Scientist: How does an antibody grip a surface where hydrophobic side chains lie among many charged ones? Covering the former sheds water favorably, but burying the latter is costly without polar partners. That is the problem at this largely helical site on an HTH cro/C1-type domain-containing protein.

The target is: MENDRWGRRIRAFRKLKRIQQVEFAKKVGMSTSILGKIERGDRLPTEEQLQIIATALDINMDELKGGEKPSTIQGGNKV

The starting antibody Fv is: VH: EVQLVQSGAEVKKPGESLKISCKGSGYDFTLGVYGWVRQMPGKGLEWMGYIYGLSSKTRYSEKFKVQVTISADKSISTAYLQWSSLKASDTAMYYCARVSLNGNSPGALDVWGQGTLVTVSS VL: DIVMTQTPLSLSVTPGQPASISCRSSQSVVDSDGDTLLHWYLQKPGQSPQLLIYEASNRFSGVPDRFSGSGSGTDFTLKISRVEAEDVGVYYCMQSVQEPPTFGQGTKVEIK

A model of the two together, with the target as the first chain:
């Protein structure tokens, strides 16, 4: 599921950078609850939130998303 | 299916340069983070640093930061470890490994190359 | 740096008997999310290391269930319930909670 992939990658990169979830939530302007849901895949981040997260982690947007971009194809592989 | 294949063994003299390679296959290389691990003869494992497959951003262990350069060429799915001037103390087995980006196992090394033996002797 | 200390450094096991390897860290390897970033690898003779256990107790894909990991905080154990010939090699623990990631010195397991 796409939510699981992006959220799991966000959490992985945050941990590789040794950033506590509470501190990261503050850095990206979210509650810890919302960030936690995003990281677990329970909530899809907006494109703006993804950009803020990528900037805060000092990584490329494509690195964060795993090279996948939102599809405009109706009924495509996007979840 | 997912593999890291390293370049072959090297025999070098002190002062020579060297660049060894680690080619990924069976997945999109740009989605990965790749680490280098040294194993000196008869010794344990030492983490050297890692590189992002897409952006080529790097992190080094303080011990190795000045001694080696880690680089990548995403167009051929390959990471590199290089020395500008080898020392006899660089004699070791060098492994590349993929850093797990699974949120449940971040930082574990889940795929390993076969290793490249580097021998530096006069 | 977090120092990882393994005991024993070498161990001879009769085939079919259990083996137990200890790994102690100089600091907690539990991260701020409460996850234990302690991993185990096996390096068989002449081979590269392979991941066995991640996050203290989770078997990696394809690892037989005779391997199990346990522990918390700073003290960890890898157990092999019945050692087989293919289990021979050097076992390493590794922490990934803090940079640099560090390995234990290794435990050589051999069949007597």
């Amino acid at each position: 599921m796409e939510n699981d992939r992006w959220g799991r990658r966000i959490r992985a990169f945050r941990k590789l950078k040794r950033i506590q979830q509470v501190e990261f939530a503050k850095k990206v302007g979210m509650s810890t609850s919302i960030l936690g849901k995003i990281e677990r895949g329970d909530r899809l981040p907006t494109e703006e939130q993804l950009q803020i997260i990528a900037t805060a982690l000092d990584i490329n947007m494509d690195e964060l998303k795993g090279g996948e971009k939102p599809s405009t194809i109706q009924g495509g592989n996007k979840v | 299916e997912v593999q890291l294949v390293q370049s072959g063994a090297e025999v070098k003299k002190p002062g020579e340069s060297l660049k060894i390679s680690c080619k990924g296959s069976g997945y999109d290389f740009t989605l990965g983070v790749y680490g280098w691990v040294r194993q000196m003869p008869g010794k344990g494992l030492e983490w050297m640093g890692y590189i992002y497959g897409l952006s080529s951003k790097t992190r080094y262990s303080e011990k190795f930061k000045v001694q080696v350069t880690i680089s990548a060429d995403k167009s051929i799915s390959t990471a590199y470890l290089q020395w500008s001037s080898l020392k006899a103390s660089d004699t070791a087995m060098y492994y590349c490994a993929r850093v797990s980006l699974n949120g449940n196992s971040p930082g574990a090394l889940d795929v390993w190359g076969q290793g490249t033996l580097v021998t530096v002797s006069s | 740096d977090i120092v990882m200390t393994q005991t024993p450094l070498s161990l001879s096991v009769t085939p079919g008997q259990p083996a137990s390897i200890s790994c102690r860290s100089s600091q907690s390897v539990v991260d701020s999310d409460g996850d234990t970033l302690l991993h185990w690898y096996l390096q068989k003779p002449g081979q590269s290391p392979q991941l066995l256990i991640y996050e203290a107790s989770n078997r990696f894909s394809g690892v037989p269930d005779r391997f199990s990991g346990s522990g918390s905080g700073t003290d960890f154990t890898l157990k092999i319930s019945r050692v087989e010939a293919e289990d021979v090699g050097v076992y390493y623990c590794m922490q990934s909670v803090q940079e640099p990631p560090t390995f234990g010195q290794g435990t050589k397991v051999e069949i007597k």

Colleague: All the structures and binding changes here come from computation, not measurement. Numbering is sequential along each chain, with no antibody scheme, and antibody residues are labelled heavy or light. Each candidate is compared with the template, the best design so far.

Scientist: I'm curious whether heavy asparagine 104 to arginine, in CDR-H3, leaves the target bound more firmly.

Colleague: No, about as firmly, by prediction. The asparagine only grazes target Arg11, and the arginine finds no lasting partner, so little is lost or gained. The template stays.

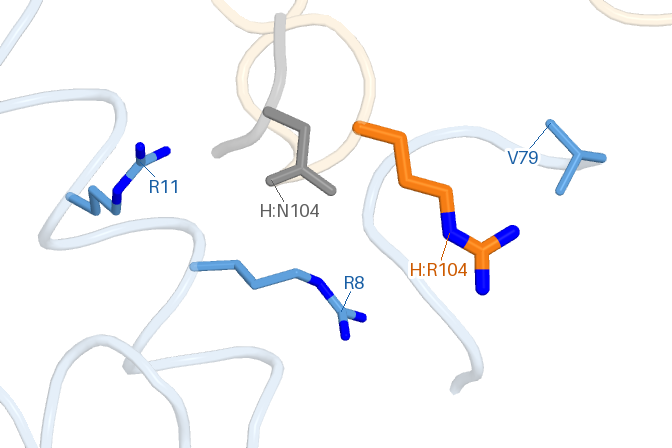
Heavy asparagine 104 to arginine, with the old side chain gray, the new one orange, and target Arg8, Arg11 and Val79 blue. Each close-up shows one of several predicted models, with close polar atoms joined by dashes; the description keeps to bonds found in a majority of the models.

Scientist: Does heavy asparagine 104 to tryptophan leave binding intact?

Colleague: Yes, predicted binding is essentially untouched. The ring rests against target Arg8 instead of brushing Arg11, while light Asp33 loses its packing against target Lys15. These changes may offset each other, and the asparagine stays.

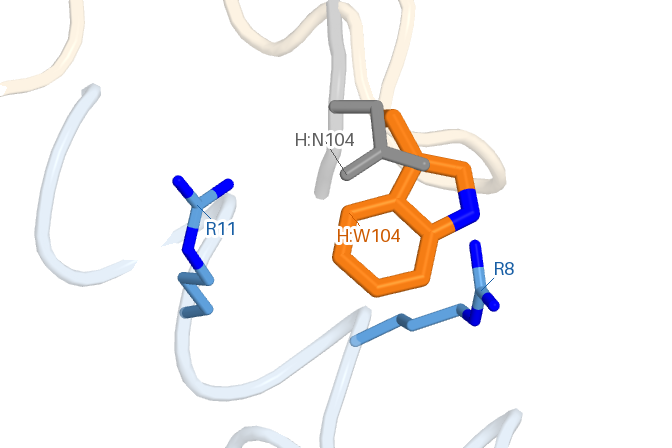
Heavy asparagine 104 to tryptophan, with target Arg8 and Arg11.

Scientist: Is the candidate with light leucine 37 to phenylalanine, in CDR-L1, going to bind worse?

Colleague: No, it is predicted to bind better. The leucine has no consistent contact, whereas the phenylalanine reaches target Lys15, plausibly covering the lysine's hydrocarbon stem. Light Asp33 also ceases to sit near the similarly negative target Glu39. This becomes the template.

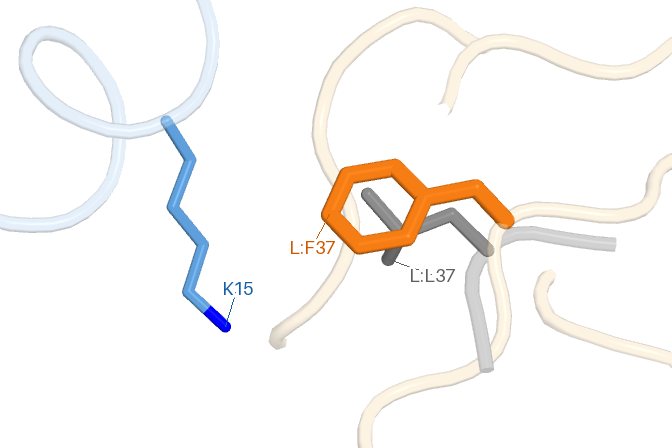
Light leucine 37 to phenylalanine, with target Lys15.

Scientist: What would you anticipate from light serine 32 to threonine, in the same loop?

Colleague: Essentially no change in computed binding. Threonine lies against target Gln20, which serine only skims, but that extra contact seems to be worth little. The serine stays.

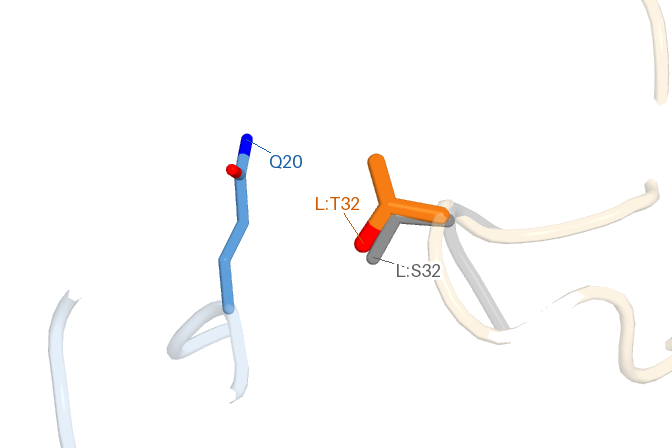
Light serine 32 to threonine, with target Gln20.

Scientist: Does heavy tyrosine 52 to tryptophan, in CDR-H2, compromise recognition?

Colleague: Yes, modelled recognition is compromised. Tyrosine fits against target Phe13, Ile59 and Glu63. Tryptophan keeps Phe13 and Glu63 but trades Ile59 for Lys17, suggesting that the larger ring sits less well on this partly hydrophobic patch. The template is unchanged.

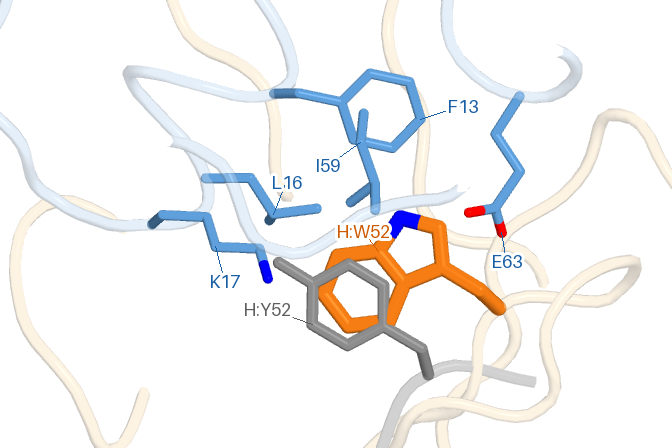
Heavy tyrosine 52 to tryptophan, with target Phe13, Leu16, Lys17, Ile59 and Glu63.

Scientist: I'd appreciate your insight on heavy leucine 101 to arginine, in CDR-H3. Is the target held more firmly?

Colleague: No, far less firmly, the prediction says. Leucine nestles against target Ala12 and Phe13. The arginine candidate has no reliable modelled placement, so its contacts are unknown, but a positive charge probably suits this nonpolar spot in a basic helix poorly. The leucine stays.

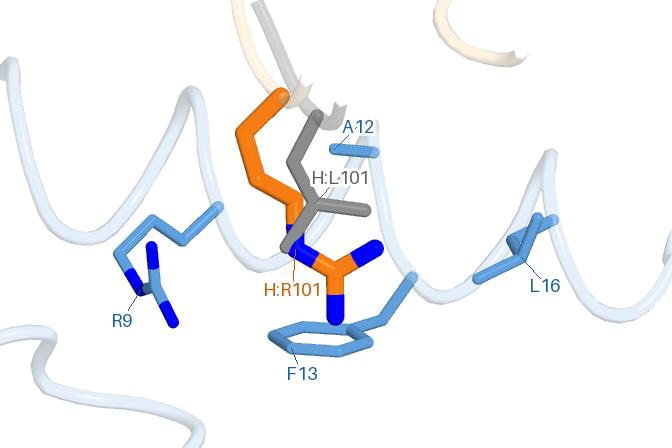
Heavy leucine 101 to arginine, overlaid on the template's pose, with target Arg9, Ala12, Phe13 and Leu16.

Scientist: Does light glutamine 98 to tyrosine, in CDR-L3, leave binding intact?

Colleague: No, it impairs predicted binding and is dropped. Either residue merely brushes target Arg18, so the cause may be indirect. Heavy Asn104, which in the current template hydrogen-bonds to target Arg11 and Lys15, loses those bonds, although light Asp35 gains a salt bridge to that arginine.

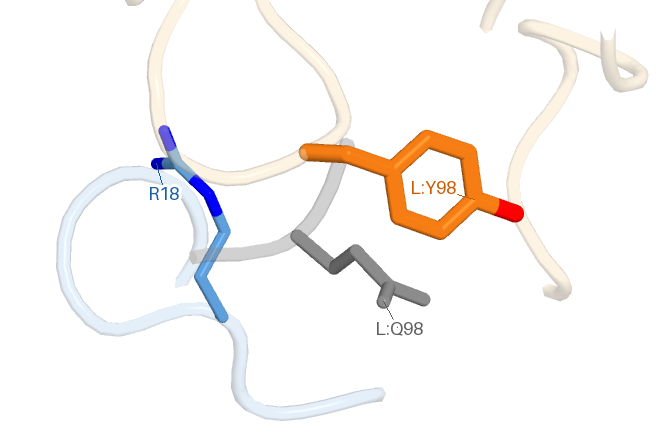
Light glutamine 98 to tyrosine, with target Arg18.

Scientist: Will heavy tyrosine 50 to arginine, in CDR-H2, make binding worse?

Colleague: Yes, worse binding is expected, so the tyrosine stays. Its ring leans on target Leu16, a hydrophobic contact that arginine presumably replaces poorly. The candidate's position on the target is too uncertain to say more.

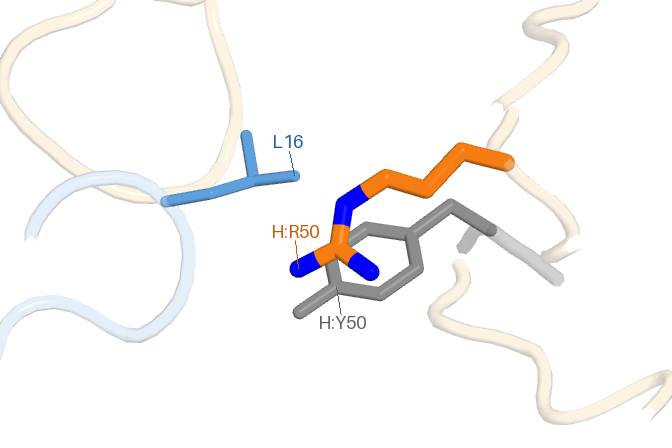
Heavy tyrosine 50 to arginine, with target Leu16.

Scientist: What outcome would you anticipate for heavy tyrosine 52 to leucine?

Colleague: A large predicted improvement. Leucine meets the same target residues, Phe13, Ile59 and Glu63. Elsewhere, light Glu99 gains a salt bridge with target Arg18, though the positive heavy Arg59 also comes near that arginine. Given the tryptophan result, a smaller side chain may let the interface settle better. This candidate is the new template.

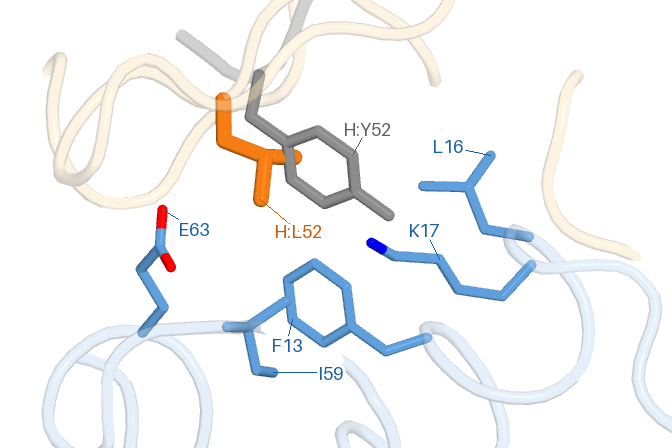
Heavy tyrosine 52 to leucine, with target Phe13, Leu16, Lys17, Ile59 and Glu63.

Scientist: Does heavy leucine 54 to glycine, also in CDR-H2, compromise recognition?

Colleague: No, predicted recognition improves. Leucine's contacts with target Asn60 and Glu63 give way to a hydrogen bond from the glycine backbone to Glu63. Removing the side chain may let the loop bend or approach closely enough to form it. The glycine is carried forward.

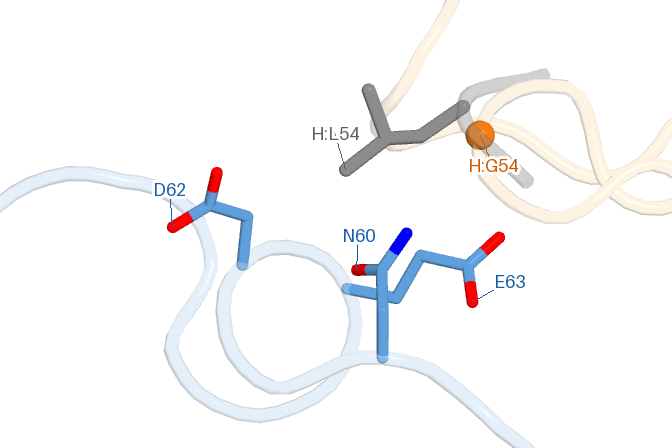
Heavy leucine 54 to glycine, with target Asn60, Asp62 and Glu63.

Scientist: I wonder whether heavy leucine 101 to phenylalanine holds the target more firmly than the template does.

Colleague: No, less firmly in the model. The ring keeps target Ala12 and Phe13 and adds Arg9 and Leu16, but touching more need not mean fitting better. Together with the arginine result, this suggests a spot suited to a modest nonpolar side chain. Leucine remains.

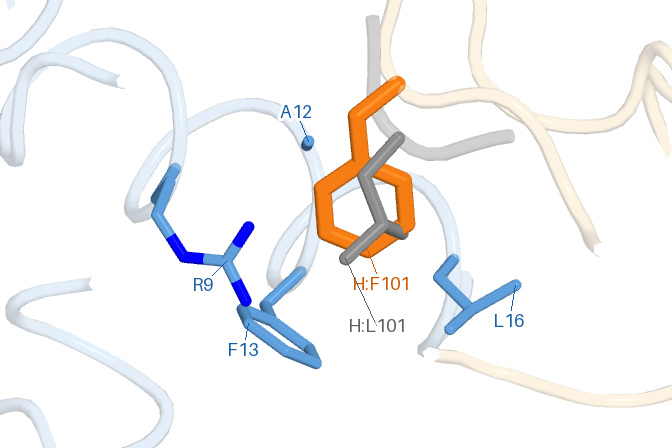
Heavy leucine 101 to phenylalanine, with target Arg9, Ala12, Phe13 and Leu16.

Scientist: Is binding left intact by light phenylalanine 37 to tryptophan?

Colleague: No, computed binding is impaired. Both rings lie against target Lys15, but light Asp33 loses its packing there, even as it and light Asp35 gain salt bridges to target Arg11. Perhaps leucine is too short here and tryptophan bulky enough to disturb its neighbors. Phenylalanine stays.

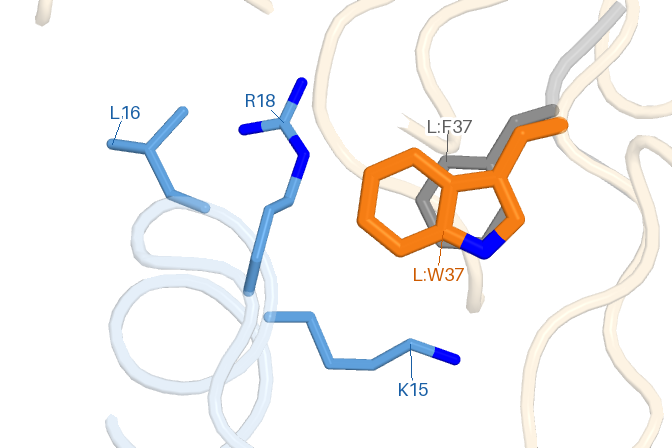
Light phenylalanine 37 to tryptophan, with target Lys15, Leu16 and Arg18.

Scientist: Is the candidate with light valine 97 to tyrosine, in CDR-L3, going to bind worse?

Colleague: Yes, worse by prediction, so valine is kept. Both residues skim target Arg18, and tyrosine also grazes Gln20. Light Asp33 loses its packing against target Lys15, while heavy Arg59 no longer sits near target Arg18. These mixed changes don't clearly explain the decline.

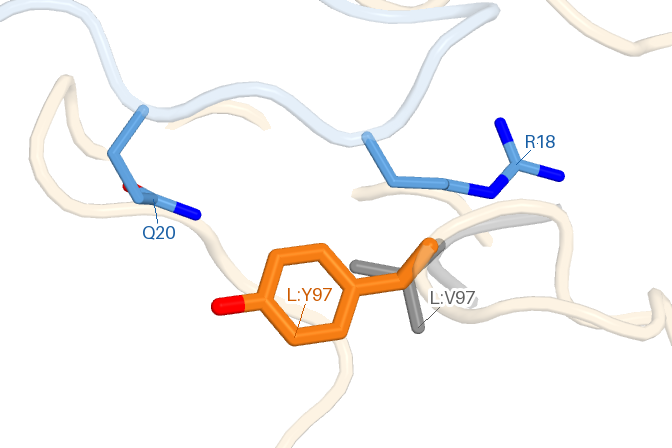
Light valine 97 to tyrosine, with target Arg18 and Gln20.

Scientist: What would you expect from light glutamate 99 to serine, further along that loop?

Colleague: A decline in predicted binding. Glutamate lies along target Arg18 and pairs with its charge, whereas the short, neutral serine hardly reaches it. Losing the salt bridge apparently outweighs any relief as heavy Arg59 and target Arg18 separate. The glutamate stays.

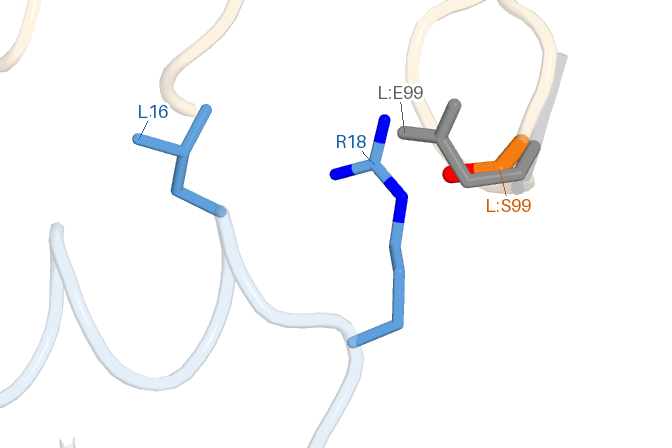
Light glutamate 99 to serine, with target Leu16 and Arg18.

Scientist: Does heavy asparagine 104 to leucine compromise recognition?

Colleague: Yes, severely, according to the prediction. The asparagine hydrogen-bonds to target Arg11 and, through its backbone, to Lys15, while leucine makes only glancing contact with either. Heavy Arg59 again parts from target Arg18. Arginine and tryptophan are tolerated here in the starting design, which lacks those bonds, so this position's importance seems to depend on the template. Asparagine is retained.

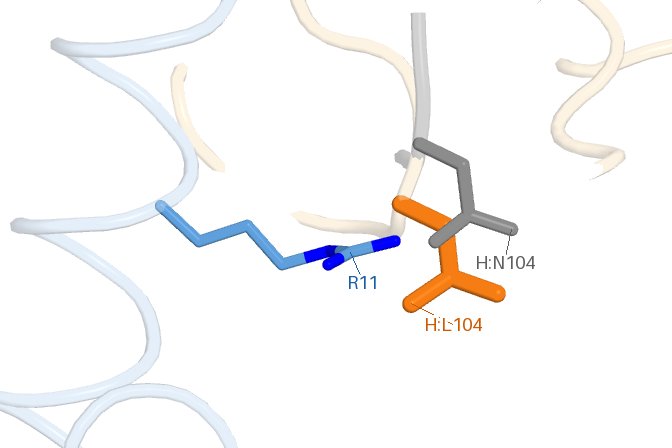
Heavy asparagine 104 to leucine, with target Arg11.

Scientist: Which design comes out best overall?

Colleague: The one combining three substitutions: light leucine 37 to phenylalanine, heavy tyrosine 52 to leucine and heavy leucine 54 to glycine. It is predicted to bind far better than the start, with a confidently modelled interface.

Its sequence is: VH: EVQLVQSGAEVKKPGESLKISCKGSGYDFTLGVYGWVRQMPGKGLEWMGYILGGSSKTRYSEKFKVQVTISADKSISTAYLQWSSLKASDTAMYYCARVSLNGNSPGALDVWGQGTLVTVSS VL: DIVMTQTPLSLSVTPGQPASISCRSSQSVVDSDGDTFLHWYLQKPGQSPQLLIYEASNRFSGVPDRFSGSGSGTDFTLKISRVEAEDVGVYYCMQSVQEPPTFGQGTKVEIK

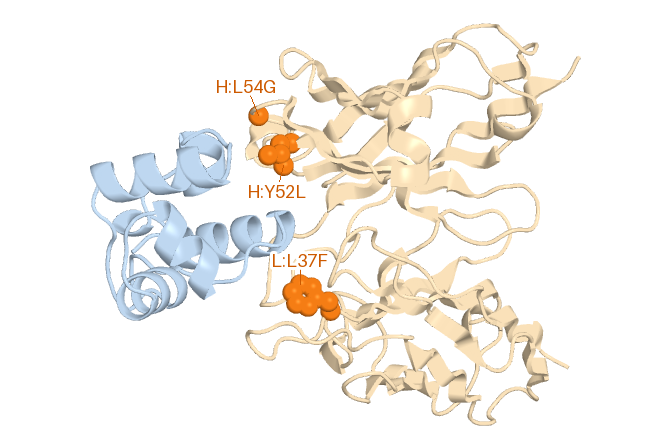
The whole final complex, with the target pale blue, the antibody pale orange and the side chains that differ from the start as orange spheres.

Scientist: So what does this target want from a binder?

Colleague: The predictions favor nonpolar cover for target Ala12, Phe13 and Leu16, supplied by leucines at heavy 52 and 101 along with heavy Tyr50 and Val33. Around that patch they favor complementary charges. Light Asp31, Asp33 and Asp35 pair with target Lys15, which light Phe37 flanks, light Glu99 pairs with target Arg18, and heavy Lys57 with target Asp58. Of those charged antibody residues, only light Glu99 is probed by a substitution. Small hydrogen-bonding residues complete the interface, with heavy Gly54 and Ser55 at target Glu63, and heavy Asn104 at target Arg11 and Lys15.

The predictions disfavor arginine at heavy 50 or 101, and removing the polar bonds of light Glu99 or heavy Asn104. They also disfavor extra bulk in the form of tryptophan at heavy 52 or light 37, phenylalanine at heavy 101, or tyrosine at light 97 or 98.